Refining a minibinder against an Acinetobacter surface-adhesin E family protein

The binder covered a patch of β-strands and neighbouring loops on its target, a surface-adhesin E family protein from Acinetobacter. This surface combines an exposed strand edge, nonpolar side chains and several acidic residues. All structures and outcomes here were computed, so no statement about binding rests on an experiment.

Target sequence, possibly a single domain: MSNVCLITFWYSLFIHVERRMNKLLFIALLLLGTNSLAATWEKVGENNASKYYFDSDSITPVNFKGKNIIKAWEKVVVKKPNGNTYKINDEVLSLTYFDCGSRLSGTKEIVTKRNGREIEDLSVSTNYPSLNDVVPESATEATFNSVCTTYQIKTGTRS

Starting binder, 67 residues: VRRVPLDFDDPDQADAQERFLVAQALIDPNPDDPDDDDGDETLEAFLRRQAEHYPRGKGRVARRLLA

A model of the two together, with the target as the first chain:
């Protein structure tokens, strides 16, 4: 009589342990999944007016008039009102093309976010943005160097 | 919000052209004083660079904004 009760008890305990382990595995998988859902904003710099970032996960190859260059998202977070155009905590995102070899960059698209909401999306209508020389000692040069270096590291190139 | 296909030669897009250049100036502040607190001076310096280097397109828009 007591052996049947012990067997039933161990069966119930074993089932509970399996269900608990499966829930822990499911929770662990959910936590791992959250790391893959968002952009990875790397801080490049900051001044009194703004904070500057690029998305290291958005760095991808793009064809520019037959040449392979890269594009990435960059972000400016406003710390100080900029005339009548930007408010504190506005996010200005730029999809930027970077020619690392020729030191050229250009903006394909601007997205402005306010209070967590996209309020504007402007994209140049041409197939390609105009590229310009990266100005020495500019904020763009800092972002350009960080993006190009990050791409070289991720692709295993050394130049 | 719908994506606006921006054409710098389209006079009906004057406000959108301005906002695009203002955004670019915010992303690339004046290199002479990157810690400058005067955002209007940074925009003006950026617009002068565009007006000088581009005879048409965004250079024309920059010259209009400086006027």
């Amino acid at each position: 009589m007591s052996n049947v009760c012990l067997i039933t008890f161990w069966y119930s305990l074993f089932i509970h342990v399996e269900r608990r382990m499966n829930k822990l595995l499911f929770i662990a998988l959910l936590l791992l999944g959250t790391n893959s859902l968002a952009a990875t904003w790397e801080k490049v710099g900051e001044n009194n007016a703004s904070k500057y970032y690029f998305d290291s996960d958005s760095i991808t190859p793009v064809n520019f008039k037959g040449k392979n260059i890269i594009k990435a998202w960059e972000k400016v977070v406003v710390k100080k009102p900029n005339g009548n155009t930007y408010k504190i905590n506005d996010e200005v995102l730029s999809l930027t093309y970077f020619d690392c070899g020729s030191r050229l960059s250009g903006t394909k698209e601007i997205v402005t976010k306010r209070n967590g909401r996209e309020i504007e999306d402007l994209s140049v209508s041409t197939n390609y943005p105009s590229l310009n020389d990266v100005v020495p000692e500019s904020a763009t040069e800092a972002t350009f160097n960080s993006v190009c270096t990050t791409y070289q590291i991720k692709t295993g190139t050394r130049s | 919000v719908r994506r606006v296909p921006l054409d710098f030669d389209d006079p009906d897009q004057a406000d959108a052209q301005e906002r695009f250049l203002v955004a670019q100036a915010l992303i690339d502040p004046n290199p002479d004083d990157p810690d400058d607190d005067d955002g209007d001076e940074t925009l003006e310096a950026f617009l002068r660079r565009q007006a000088e280097h581009y005879p048409r397109g965004k250079g024309r828009v920059a010259r209009r904004l400086l006027a």

In the starting model, a short binder strand paired with the target's strand edge from Asp121 to Ser125. The binder's first helix lay across target Val76, Tyr86, Thr107 and Ile110, and the following loop reached target Asn47, Lys80 and Thr140. Each trial changed the binder and was compared with the reference, the best design up to that point.

Trial 1. Changing arginine 19 to threonine and leucine 26 to valine was predicted to be severely damaging. In the first helix, Arg19 had formed a salt bridge with target Glu120, and Leu26 had packed against target Val76, Tyr86 and Val92. The variant could not be placed confidently on the target. Both replacements are shorter and β-branched, which may have cost reach and helix stability, but their effects could not be separated.

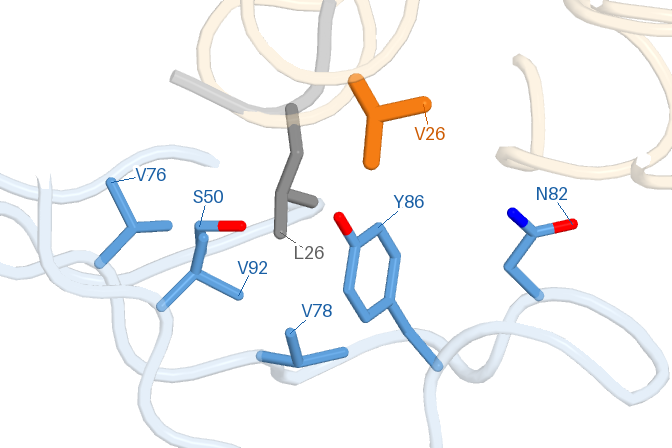
Leucine 26 to valine near target Val76, Tyr86 and Val92, with the old side chain gray, the new one orange and target residues blue. In every panel, a dashed line is a polar contact in that particular model; some don't hold up in repeat predictions, and the text doesn't count them.

Trial 2. Valine 4 to isoleucine was predicted to be tolerated, leaving the reference as it was. Both residues made backbone hydrogen bonds from the binder's strand to target Asp121 and Ser123, and both rested on target Leu122. The extra carbon found no new partner.

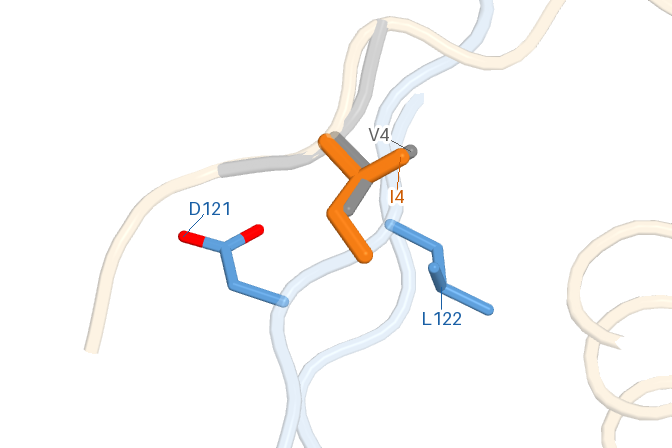
Valine 4 to isoleucine beside target Asp121 and Leu122.

Trial 3. Together, arginine 2 to isoleucine and tyrosine 54 to lysine were predicted to be highly damaging. Both sat in loops, where Arg2 had only grazed target Asp121 and Tyr54 had hydrogen-bonded to target Asn132. No reliable binding mode emerged, and these modest contacts did not readily explain so large a setback.

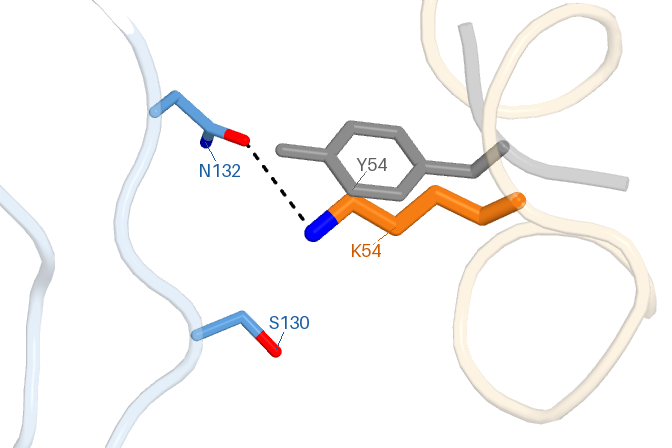
Tyrosine 54 to lysine near target Ser130 and Asn132.

Trial 4. On its own, arginine 2 to tyrosine was predicted to be damaging. The tyrosine brushed target Asp121 as lightly as the arginine had, so the contacts offered no explanation. Positive charge may have helped near this acidic strand, an inference consistent with the isoleucine variant too.

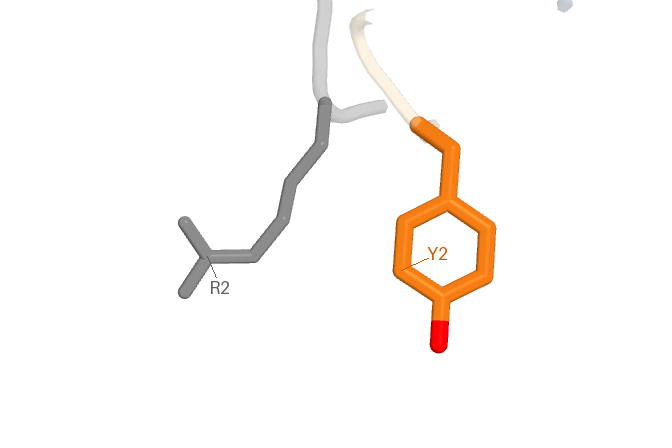
Arginine 2 to tyrosine, with no target residue close enough to be drawn.

Trial 5. Phenylalanine 8 to valine with aspartate 35 to glutamine was predicted to be tolerated, and the reference stayed. These loop positions gave up faint contacts, Phe8 with target Val124 and Asp35 with target Asn47 and Asn48. Binder Ile27 gained packing on target Glu74, while binder Asp37 lost its salt bridge to target Lys80. Neither changed position appeared essential to this design.

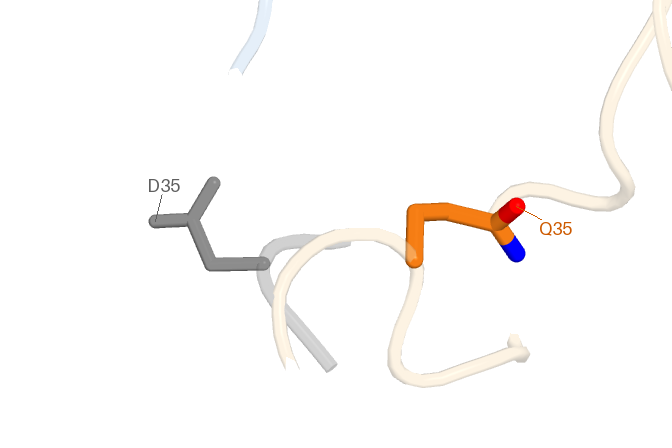
Aspartate 35 to glutamine, with the old binder laid onto the new pose and no target residue near enough to draw.

Trial 6. The pairing of phenylalanine 20 to leucine and tyrosine 54 to glutamate was predicted to be very damaging. From the first helix, Phe20 had spanned target Thr107, Ile110, Leu122 and Val124, while Tyr54 had bonded to target Asn132. The variant had no dependable pose. Leucine may have covered that broad patch less well than a ring, although the glutamate could also have been responsible.

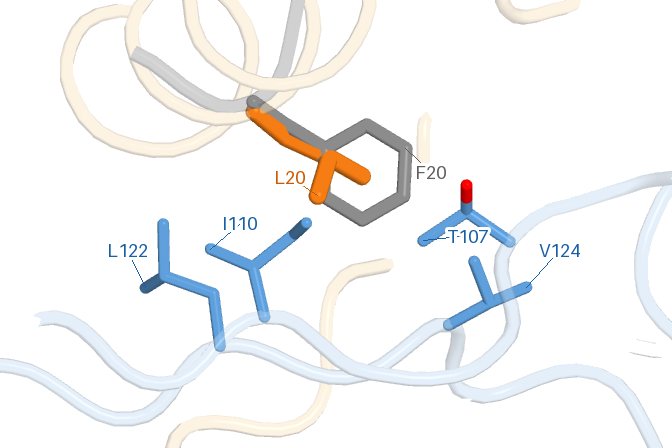
Phenylalanine 20 to leucine among target Thr107, Ile110, Leu122 and Val124.

Trial 7. Arginine 3 to leucine and proline 31 to tyrosine were jointly predicted to be tolerated, and were not kept. Leu3 still packed on target Asp121 and Ser123 but could not make the arginine's salt bridges to target Glu109 and Asp121. Tyr31 lost the proline's loop contacts with target Val135 and Ser138. New contacts from binder Gln24, Ile27 and His53 may have compensated.

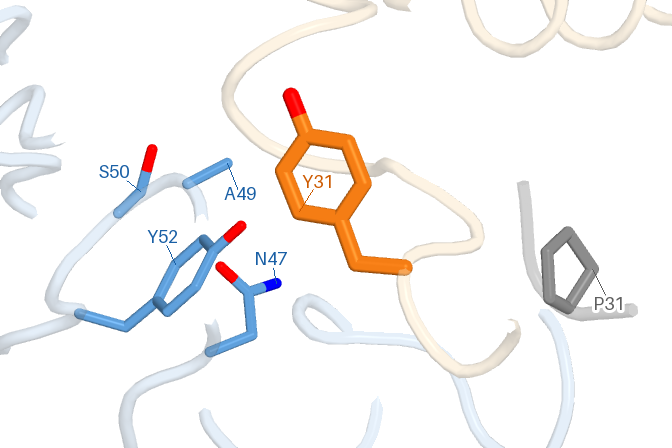
Proline 31 to tyrosine near target Asn47, Ala49, Ser50 and Tyr52, with the old binder laid onto the new pose.

Trial 8. Leucine 6 to glutamate was predicted to be damaging. Leu6 had paired through its backbone with target Ser123 and Ser125, whereas the glutamate packed on target Val124 and hydrogen-bonded to target Ser130. The pose shifted, and binder Val1 left target residues Glu118 to Glu120 for Asp121. The new bonds apparently did not make up for the disturbed strand pairing.

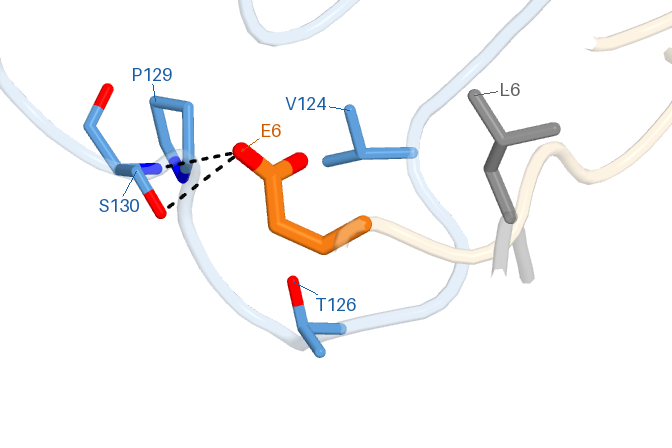
Leucine 6 to glutamate near target Val124, Thr126, Pro129 and Ser130, with the old binder laid onto the new pose.

Trial 9. Glutamine 24 to leucine with tyrosine 54 to aspartate was predicted to be advantageous, and the variant became the reference. In the first helix, Leu24 replaced a hydrogen bond to target Thr107 with packing against it, plausibly suiting the threonine's methyl group. Asp54 only skimmed target Ser130 and Asn132, giving up the tyrosine's hydrogen bond, and binder Phe8 settled onto target Val124. Neither change could be credited alone.

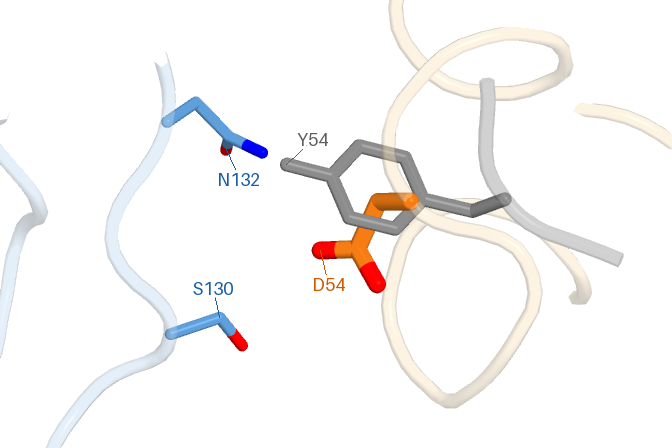
Tyrosine 54 to aspartate beside target Ser130 and Asn132.

Trial 10. Alanine 23 to aspartate plus leucine 24 to glycine was predicted to be severely damaging. Ala23 had packed on target Ile110 and made a backbone hydrogen bond to target Tyr86, and Leu24 had covered target Thr107. The model lost any trustworthy placement. Plausible causes were a charge pressed against a nonpolar surface and a glycine that removed packing and loosened the helix.

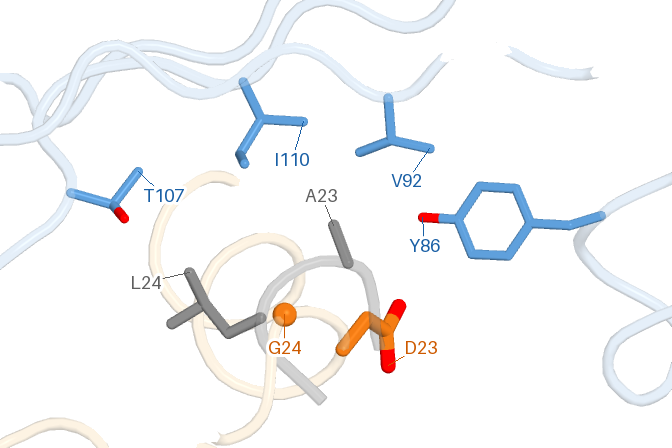
Alanine 23 to aspartate and leucine 24 to glycine near target Tyr86, Val92, Thr107 and Ile110, with the variant laid onto the earlier pose.

Trial 11. Changing leucine 26 to methionine and aspartate 37 to glycine was predicted to be tolerated, without displacing the reference. Met26 kept target Tyr86 and traded target Val76 and Val92 for Val78, suggesting that another long nonpolar side chain could serve here. Gly37 gave up the loop's salt bridge to target Lys80. Binder Ala23 lost its bond to target Tyr86, while binder Val22, Ile27 and Asp28 gained contacts.

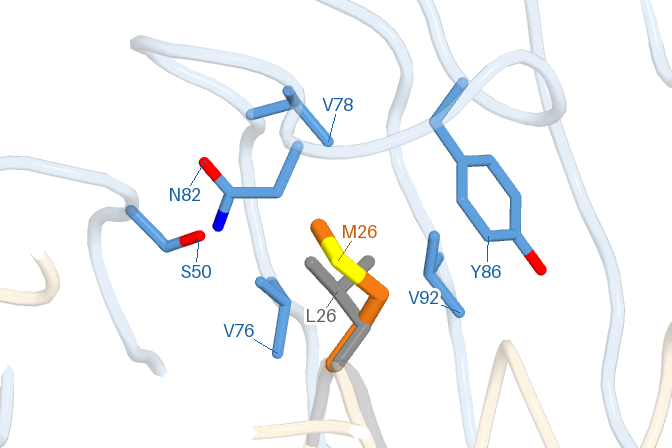
Leucine 26 to methionine among target Val76, Val78, Tyr86 and Val92.

Trial 12. Arginine 3 to glutamate was predicted to be damaging. The salt bridge to target Glu109 and the packing on target Ser123 disappeared, and the new carboxylate lay close to target Asp121. Since the variant with neutral leucine here had held its ground, repulsion between like charges seemed a likelier cause than the missing bridge alone.

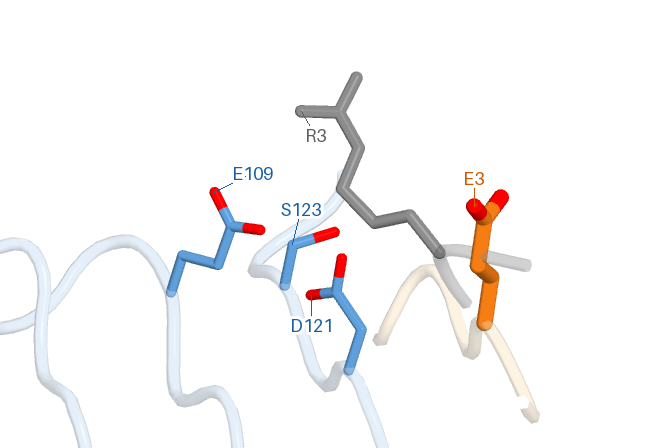
Glutamate in place of arginine 3, near target Glu109, Asp121 and Ser123.

Trial 13. Combining phenylalanine 20 to tyrosine with leucine 26 to asparagine was predicted to be strongly damaging. Tyr20 retained the ring's packing partners and added a hydrogen bond to the backbone of target Thr107. Asn26 kept target Tyr86 but lost target Val76 and Val92, and binder Pro29 and Pro31 also shed contacts. A short polar group probably suited the valines poorly, though a cost from the tyrosine could not be excluded.

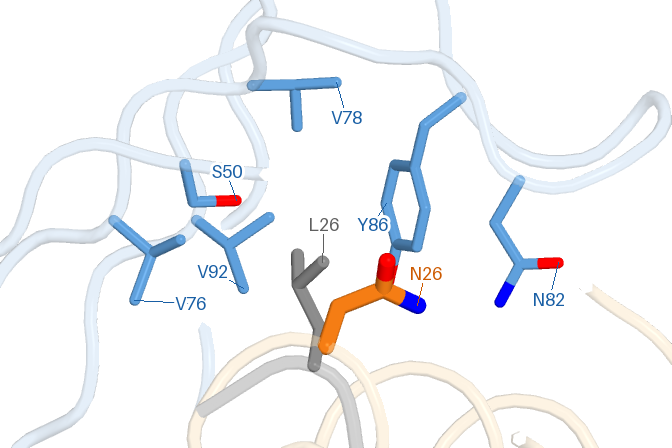
Leucine 26 to asparagine near target Val76, Tyr86 and Val92.

Trial 14. Valine 4 to tyrosine with leucine 26 to threonine was predicted to be damaging. Tyr4 preserved the strand pairing and the contact with target Leu122. Thr26, like asparagine, packed only on target Tyr86, and binder Ala23 lost its bond to that residue. The pattern suggested that position 26 needed nonpolar length, although it was never changed alone.

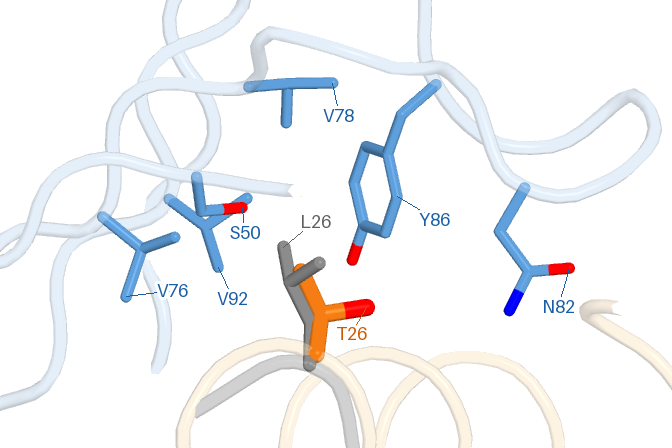
Leucine 26 to threonine near target Val76, Tyr86 and Val92.

Trial 15. Arginine 49 to tryptophan was predicted to be advantageous and was carried into the reference. From the second helix, the arginine had hardly reached target Val135, whereas the tryptophan packed on both that residue and target Asn132. Its broad, rigid ring probably covered this loop better. Nearby, binder Asp28 gained a hydrogen bond to the backbone of target Ala139, while binder Pro29 stopped packing there.

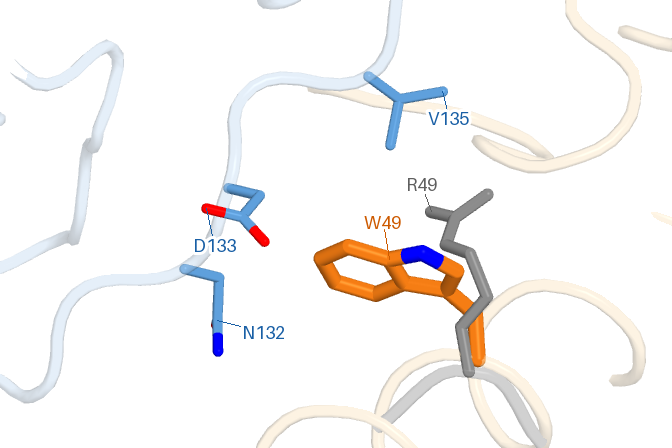
Arginine 49 to tryptophan beside target Asn132, Asp133 and Val135.

Trial 16. Histidine 53 to arginine was predicted to be tolerated and was not adopted. At this second-helix position, a backbone hydrogen bond to target Asn132 faded to a glancing contact. That bond apparently contributed little.

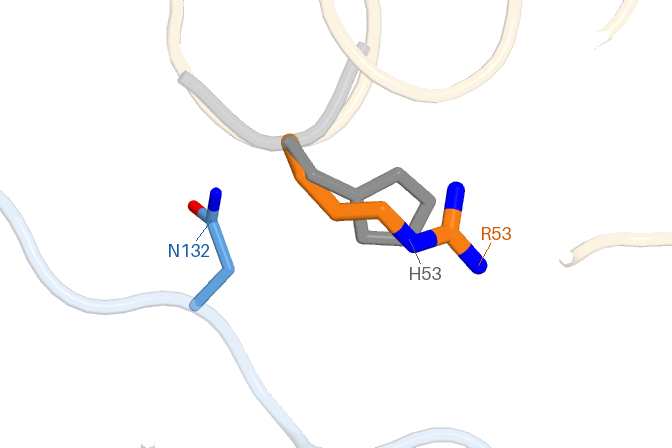
Histidine 53 to arginine near target Asn132.

Trial 17. The change of glutamine 50 to tyrosine was predicted to be highly damaging. Gln50, also in the second helix, had been just within reach of target Asn132, and the tyrosine found no lasting partner. Binder Phe8 lost target Val124, and binder Asp28 lost its bond to target Ala139 and its packing on target Thr140. These scattered losses suggested that the bulky ring altered how the binder sat.

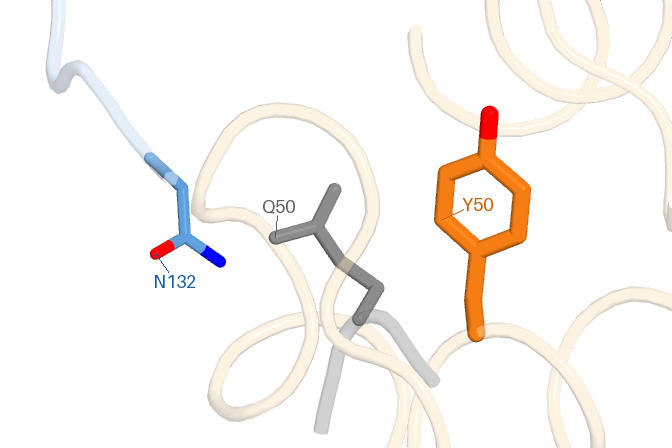
Glutamine 50 to tyrosine near target Asn132.

Trial 18. Valine 22 to arginine with aspartate 33 to valine was predicted to be advantageous, giving a new reference. In the first helix, Arg22 made only slight contact with target Tyr86, where the valine had packed on target Thr85 and Tyr86. Loop position 33 had no persistent target contact before or after. Any benefit seemed indirect, as binder Ile27, Pro31 and Asp35 gained packing on target Val92, Glu137 and Asn47, respectively, although binder Asp28 lost its bond to target Ala139.

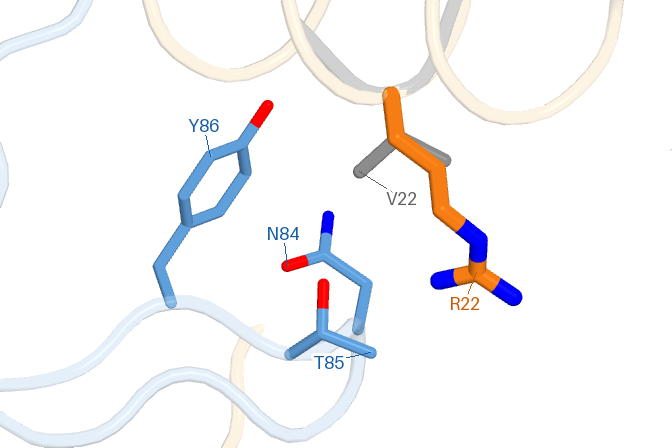
Valine 22 to arginine near target Asn84, Thr85 and Tyr86.

This was the best design overall, carrying Arg22, Leu24, Val33, Trp49 and Asp54. It was predicted to be far better than the starting binder, and its interface was modelled with confidence.

Final binder: VRRVPLDFDDPDQADAQERFLRALALIDPNPDVPDDDDGDETLEAFLRWQAEHDPRGKGRVARRLLA

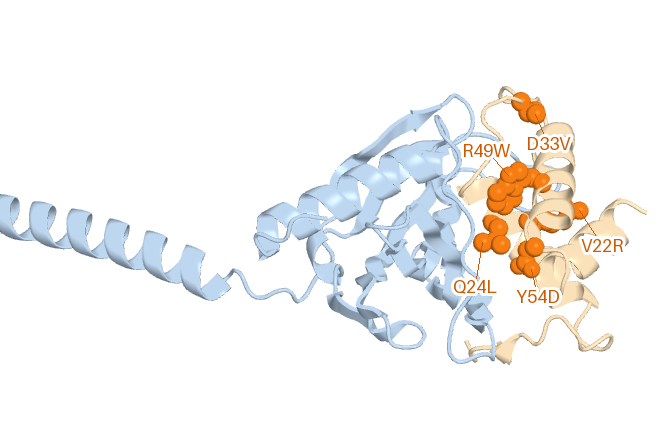
The final complex, with the target pale blue, the binder pale orange and the side chains that differ from the start as orange spheres.

Against this target, the predictions favored a paired strand alongside a nonpolar helix face. Binder positions 4 and 6 held the target's edge from Asp121 to Ser125, with valine or isoleucine serving at 4 and leucine preferred to glutamate at 6. Near the target's acidic residues, the best design retained arginines at 2, 3 and 19, although a variant with leucine at 3 was tolerated.

On the first helix, the favored arrangement put phenylalanine at 20 over target Ile110, Leu122 and Val124, small alanine at 23, leucine at 24 against target Thr107, and long nonpolar side chains at 26 and 27 over target Val76 and Val92. Much of this evidence came from paired changes. The clearest single gain was tryptophan at 49 against target Asn132 and Val135, while loop contacts from binder positions 31, 35 and 37 appeared more dispensable.

The predictions argued against glutamate at 3 or 6 and tyrosine at 2 or 50. Less certainly, they also disfavored short or polar residues at 26, aspartate at 23 and glycine at 24.